The target is the transcription factor Pcc1 from Saccharomycetales.

Target sequence: MSLDYKLELRVPFETARQAEIAYNSLIPDPVLKGNEININYSVDNNELVANFAGVSDKMIRVAISNTIDNIKVIIETMDAFDGKKDQTWSVEAKE

Starting minibinder sequence: SSKYEKYMKRLLELLRKILNEEELEAAIELMEEMYELLMQYEEEGVSAEKVEEKFNERLEAFREKFKDSKEGQKAAKKFQVIFQYLLNQ

Predicted complex (target, then binder):
Amino acid sequence: MSLDYKLELRVPFETARQAEIAYNSLIPDPVLKGNEININYSVDNNELVANFAGVSDKMIRVAISNTIDNIKVIIETMDAFDGKKDQTWSVEAKE
Amino acid sequence: SSKYEKYMKRLLELLRKILNEEELEAAIELMEEMYELLMQYEEEGVSAEKVEEKFNERLEAFREKFKDSKEGQKAAKKFQVIFQYLLNQ
């Protein structure tokens, strides 16, 4: 089975520490369709980088949606614990 | 009081908003376990790796118990974030 479909997602955080916390909060997650998708997370300064490889465009879209949902929860939690104004750009799903 | 206490209180506030009674009871138990693990790391010098391994075991049990609950899964993610936040000074 070949993971021929690729995509890279970059999510900027206000600080490198925030990106590192997000990274450490994502890497233990089980991959939902392990044989059909591979996700590699890394940190580049203040950016969380997610590289997706999957068997189809559909699988990539599902994985991205799941990762974005998790990132929204991560950001929401960081805001709740660090106080306001630690993010310089908003995630529209916050509400 | 310990440096972790305010974060446990805040976490409890967040969890009460989204979890039902059964889920909340289990989450409180997980929060107490997380608190103990963080104290072992901070005060007893237990390595971050060992504390993280033990916490992940407890977290996975919580995820499995509430695998059909969207709110339970969101709670599990919040636990992961705050644990990493506190462990990763």
């Amino acid at each position: 089975m070949s993971l021929d479909y690729k995509l890279e997602l970059r999510v900027p955080f206000e600080t490198a520490r925030q990106a590192e916390i997000a990274y450490n909060s994502l890497i233990p997650d089980p991959v939902l369709k392990g044989n059909e998708i591979n996700i590699n997370y890394s940190v580049d300064n203040n950016e969380l980088v997610a590289n997706f490889a999957g068997v189809s465009d559909k699988m990539i879209r599902v994985a991205i949606s799941n990762t974005i949902d998790n990132i929204k929860v991560i950001i929401e939690t960081m805001d709740a614990f660090d106080g306001k104004k630690d993010q310089t750009w908003s995630v529209e799903a916050k509400e | 009081s310990s440096k972790y206490e305010k974060y446990m209180k805040r976490l409890l506030e967040l969890l009460r908003k989204i979890l039902n009674e059964e889920e909340l009871e289990a989450a409180i138990e997980l929060m107490e376990e997380m608190y103990e693990l963080l104290m072992q790391y901070e005060e007893e010098g237990v390595s971050a790796e060992k504390v993280e391994e033990k916490f992940n075991e407890r977290l996975e049990a919580f995820r499995e118990k509430f695998k059909d609950s969207k709110e339970g899964q969101k709670a599990a993610k919040k636990f992961q974030v705050i644990f990493q936040y506190l462990l990763n000074q």

All structures and outcomes here are computed, and no experiment backs what is said about binding.

The first candidate changes the binder with K78W and N88F, and is expected to hurt. Both positions lie in helix 4, where K78 grazes the target's V73, E76 and T77 and N88 makes a backbone hydrogen bond to the target's R17. With the two aromatic rings, no reliable binding pose emerges. Bulk may be the problem, and the starting design remains the running best.

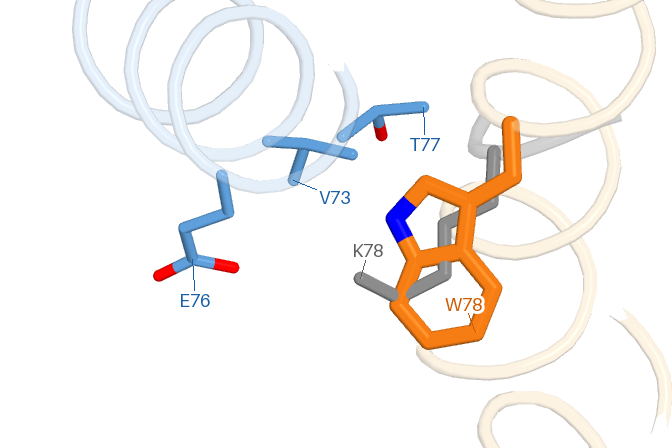
K78W beside the target's V73, E76 and T77, with the old side chain gray, the new one orange and target residues blue. Only one of the repeated predictions is pictured each time, with dashes for its possible hydrogen bonds; the text counts only contacts that most of the models share.

I82M with Q84H comes out ahead in the prediction. On helix 4, methionine rests against the target's F81 as isoleucine did, and histidine takes over glutamine's contact with the target's N24. A flexible chain and a flat ring may fit these surfaces better, but the unchanged partners leave the gain unexplained. Both changes enter the running best.

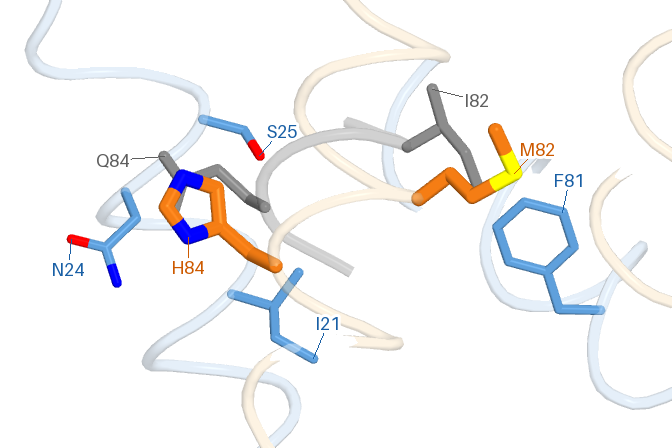
Q84H and I82M with the target's I21, N24, S25 and F81.

The pair R10L and K77S is predicted to diminish binding. In helix 1, position 10 trades a salt bridge with the target's D86 for nonpolar contact with its T77 and F81. In helix 4, K77 lay along the target's S25, N70, V73 and I74, hydrogen bonding to the S25 backbone and pairing with D29. Serine only just reaches N70, the pose shifts, and the binder's R63 also loses its salt bridge to D29. Serine is probably too short for this site, though R10L may share the blame.

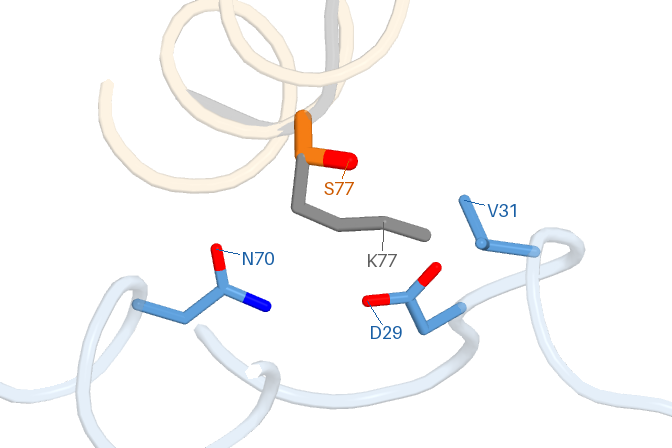
K77S near the target's D29, V31 and N70, with the old binder overlaid on the new pose.

Y7F together with V81F falls far behind in the prediction. The binder's Y7, in helix 1, leans on the target's F81, while V81, in helix 4, sits against the target's I74 and T77. The candidate has no dependable pose. Losing a hydroxyl is the milder alteration, so a ring crowding valine's place is the likelier cause, although neither change is tried alone.

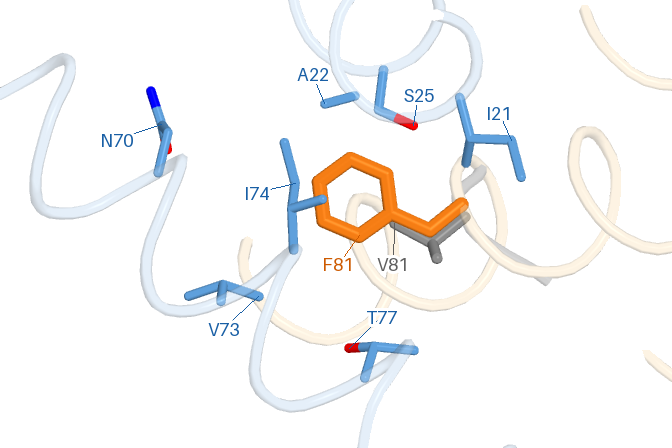
V81F, overlaid on the earlier pose, among target residues including I21, I74 and T77.

Combining K6V, Y7D and K78P is predicted to be severely damaging, and leaves the placement of the binder uncertain. K6, in helix 1, has no lasting contact to lose. Aspartate, however, puts a charge where Y7 met the target's F81. Proline removes the contacts of K78 with the target's V73 and T77, including a hydrogen bond to T77, and may also distort helix 4.

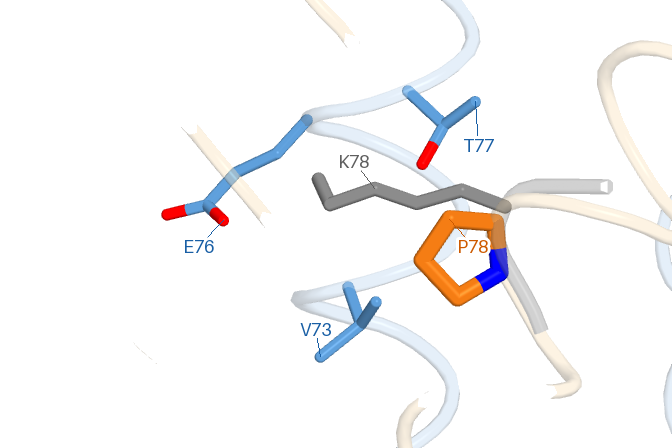
K78P with the target's V73, E76 and T77.

The changes L11Y, M82Y and Y85W are expected to hurt badly. All three binder positions border the target's F81: L11 lightly from helix 1, M82 and Y85 more closely from helix 4. Y85 also touches the target's I21 and makes a backbone hydrogen bond to its R17. No convincing complex forms in the model, perhaps because three enlarged side chains compete for room around one ring.

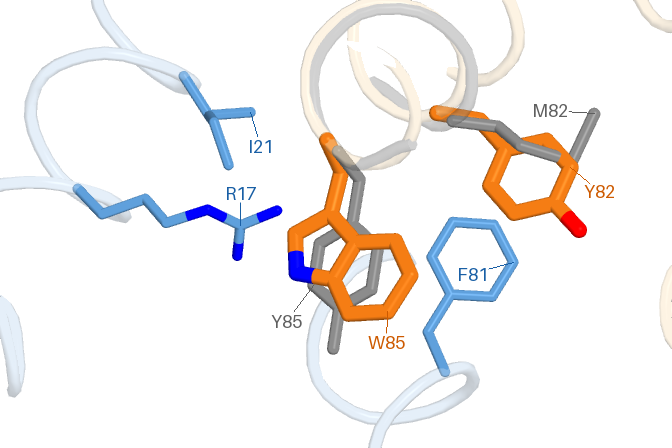
Y85W and M82Y, overlaid on the earlier pose, with the target's R17, I21 and F81.

A candidate carrying L11F and Y85H comes out behind in the prediction. Phenylalanine makes fuller contact with the target's F81 than leucine did. Histidine keeps the backbone hydrogen bond to the target's R17 and adds another bond to it, but gives up tyrosine's contacts with I21 and F81. The polar gain seemingly fails to repay the nonpolar surface left uncovered.

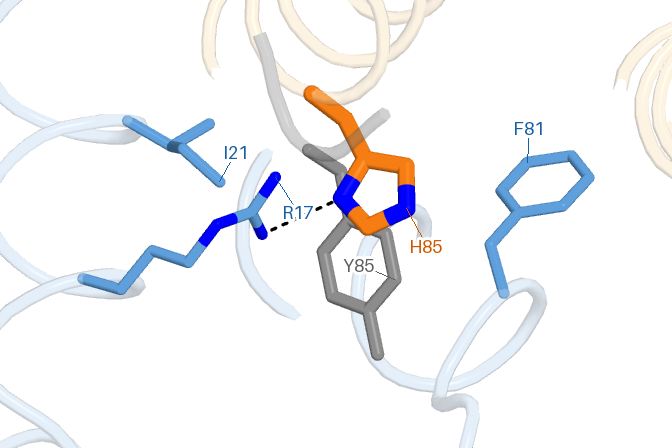
Y85H with the target's R17, I21 and F81.

K6V paired with R10N is predicted to diminish binding sharply, with no trustworthy pose. Of these helix 1 residues, only R10 has a steady partner, forming a salt bridge with the target's D86. Short, neutral asparagine can supply neither the reach nor the charge. Valine, which favors helices less than lysine does, could contribute too.

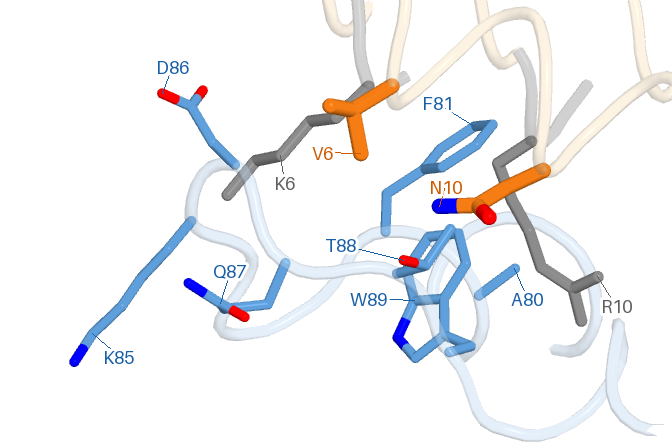
R10N and K6V near target residues including A80, F81 and D86.

Taken together, R10N, V81R and Y85L are expected to do serious harm. Besides removing the salt bridge to the target's D86, they put a long, charged chain against its I74 and T77 and take away the ring that spans its I21 and F81. The binder finds no settled position, and any of the three could be responsible.

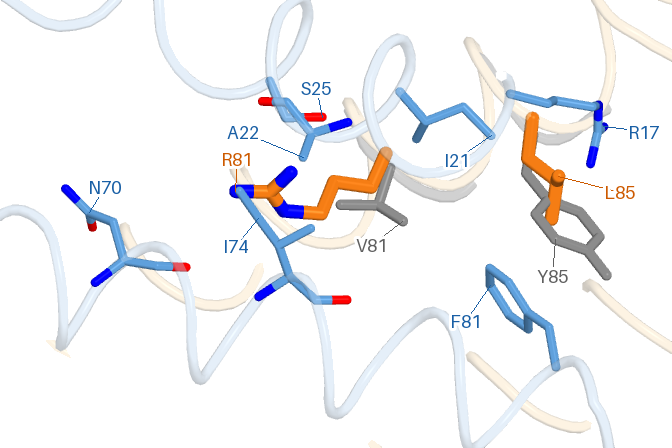
V81R and Y85L, overlaid on the earlier pose, with target residues including R17, I21, I74 and F81.

Q80M with V81I is predicted to be damaging. In helix 4, Q80 lies against the target's S25, next to the contact of V81 with the target's I74 and T77. Although isoleucine is only one carbon larger than valine, the pose becomes unreliable. This hints at a tight space for position 81, unless the loss of glutamine's polar end is what matters.

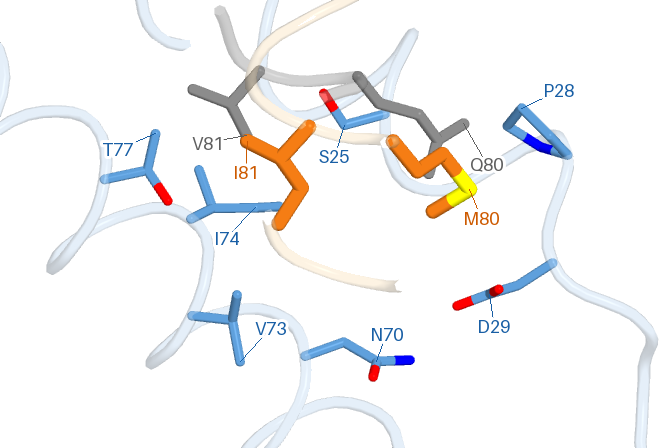
V81I and Q80M with target residues including S25, P28, I74 and T77.

R10K and Y85Q together are expected to hurt, and yield no clear pose. Lysine keeps the positive charge that paired with the target's D86, albeit on a shorter chain. Glutamine is the greater departure, since it offers a polar amide where tyrosine laid a ring across the target's I21 and F81.

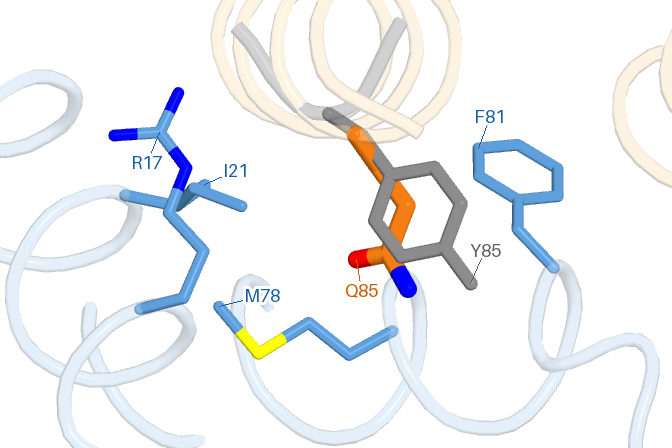
Y85Q with the target's R17, I21, M78 and F81.

The combination of Y7I and L11H comes out behind in the prediction. Both positions face the target's F81 from helix 1, Y7 closely and L11 only marginally, and the altered binder cannot be placed with confidence. Removing one aromatic partner while making its neighbor more polar plausibly leaves that phenylalanine poorly covered.

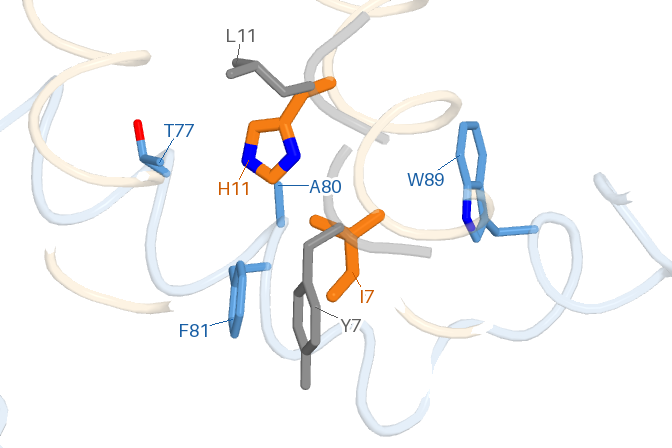
L11H and Y7I with the target's T77, A80, F81 and W89.

K77L with N88L is predicted to boost binding greatly. Leucine 77 keeps the contacts with the target's S25, N70, V73 and I74 while giving up lysine's hydrogen bond and its salt bridge to D29. Set beside the serine result, this suggests that filling the site matters more than carrying a charge. Leucine 88 retains the backbone hydrogen bond to the target's R17 and adds contact with E20 and I21. The credit cannot be divided, and both changes join the running best.

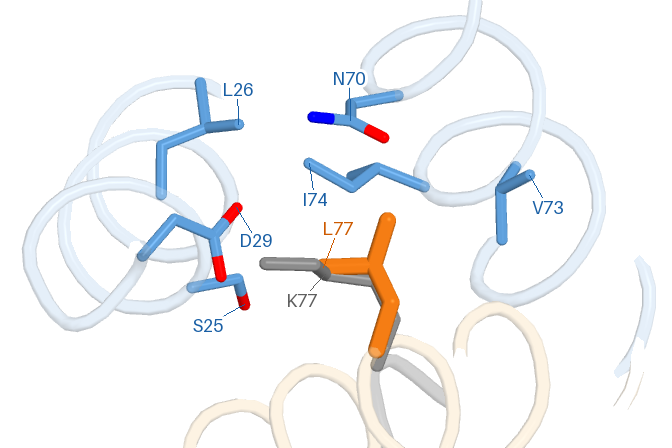
K77L among the target's S25, L26, D29, N70, V73 and I74.

Three methionines, L11M, K78M and Y85M, are expected to hurt. Position 11 still meets the target's F81, and position 85 keeps its partners while also reaching the target's M78. Position 78, however, loses its hydrogen bond to the target's T77 and now merely brushes V73 and T77. That loosening, or the loss of tyrosine's rigid ring, may account for the decline.

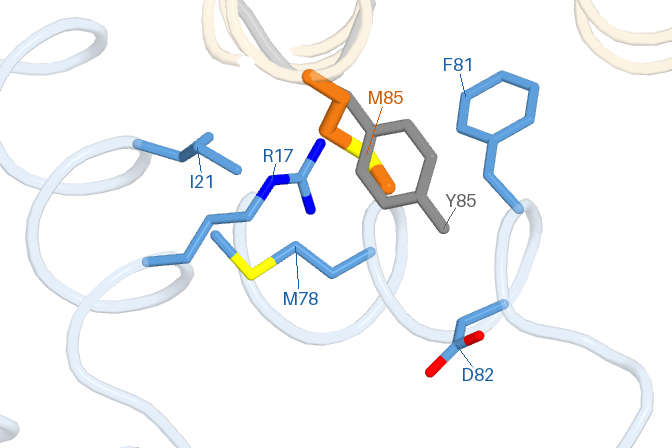
Y85M with the target's R17, I21, M78, F81 and D82.

M82W with L88R is predicted to diminish binding. Tryptophan still touches the target's F81, but arginine keeps none of the contacts that L88 made with the target's R17, E20 and I21. Repulsion from R17 could be a factor. The binder's V81 gains a backbone hydrogen bond to the target's S25, while R10 loses contact with the target's A80 and K78 loses its bond to T77.

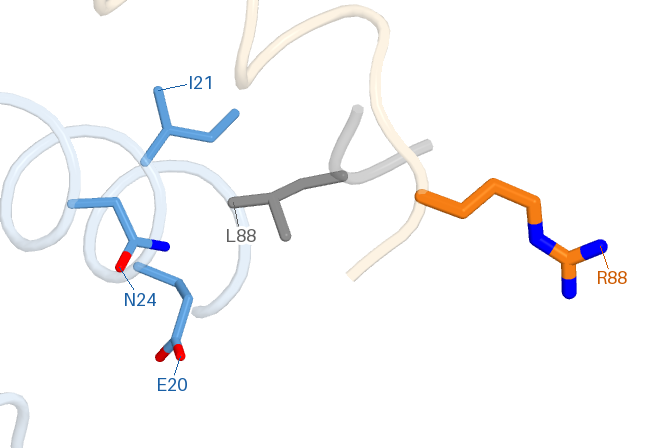
L88R with the target's E20, I21 and N24.

The set R10K, L11M and Q89M is predicted to be advantageous. Lysine lies against the target's A80 and F81 without arginine's hydrogen bond to the A80 backbone. M11 stays on F81, and position 89, just beyond helix 4, still only skims the target's R17. The gain may arise elsewhere: the binder's Q80, V81 and Y85 pick up contacts with the target's P28, S25 and R17, respectively, although L88 loses I21. All three changes are carried forward. R10K and L11M each appeared earlier alongside a replacement of Y85, which casts suspicion on those replacements.

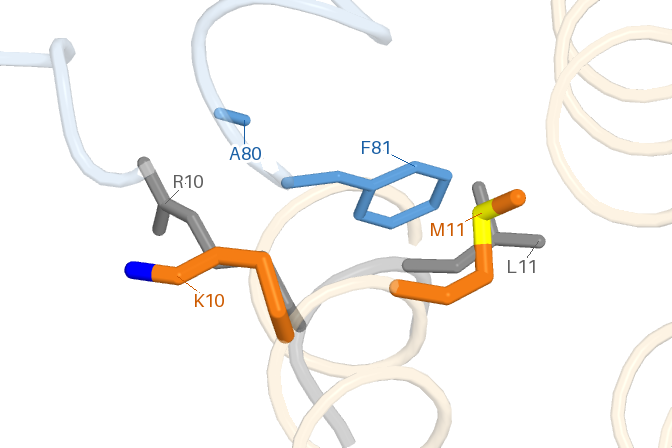
R10K and L11M with the target's A80 and F81.

E33D with Y85M comes out far behind in the prediction. Position 33, in helix 2, has no consistent contact with the target as either residue. Methionine 85 touches the target's I21, M78 and F81, but loses tyrosine's hydrogen bonds to R17 and D82. The binder's K78 also loses its bond to the target's T77 and Q80 slips off P28, while L88 gains contact with R17. Losing tyrosine is the likelier cause, though aspartate could weaken helix 2.

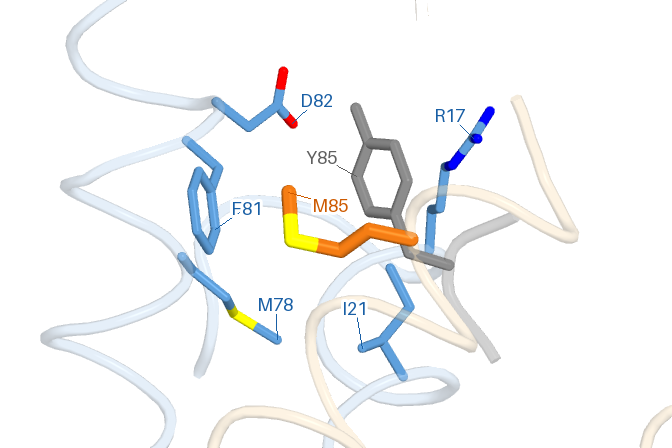
Y85M beside the target's R17, I21, M78, F81 and D82.

The best design overall carries R10K, L11M, K77L, I82M, Q84H, N88L and Q89M. It is predicted to bind far better than the starting design, with a confidently modelled interface.

Final sequence: SSKYEKYMKKMLELLRKILNEEELEAAIELMEEMYELLMQYEEEGVSAEKVEEKFNERLEAFREKFKDSKEGQKAALKFQVMFHYLLLM

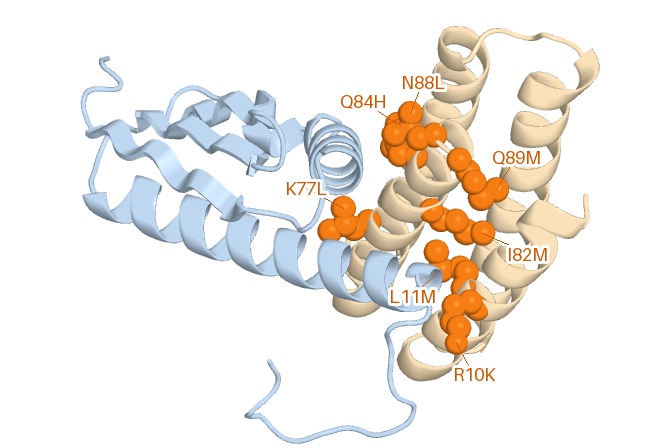
The final complex, with the target pale blue, the binder pale orange and side chains that differ from the start as orange spheres.

On this target, the predictions favor a closely fitted, largely nonpolar face built from binder helices 1 and 4. The target's F81 is surrounded by the binder's Y7, K10, M11, M82 and Y85, with L14 on the adjacent A80. Tyrosine is favored at 85, where it combines a ring against the target's I21 and F81 with hydrogen bonds to R17 and D82. Every candidate replacing it falls behind, though always with other changes present.

Along helix 4, the favored residues are leucine at 77 against the target's V73 and I74, compact valine at 81 against I74 and T77, and lysine at 78 bonding to T77. Glutamine at 80, histidine at 84 and leucine at 88 cover the target's helix and loop from E20 to P28. The predictions argue against larger residues at 81, serine at 77, arginine at 88, proline within helix 4, and polar substitutions or several bulky rings around the target's F81.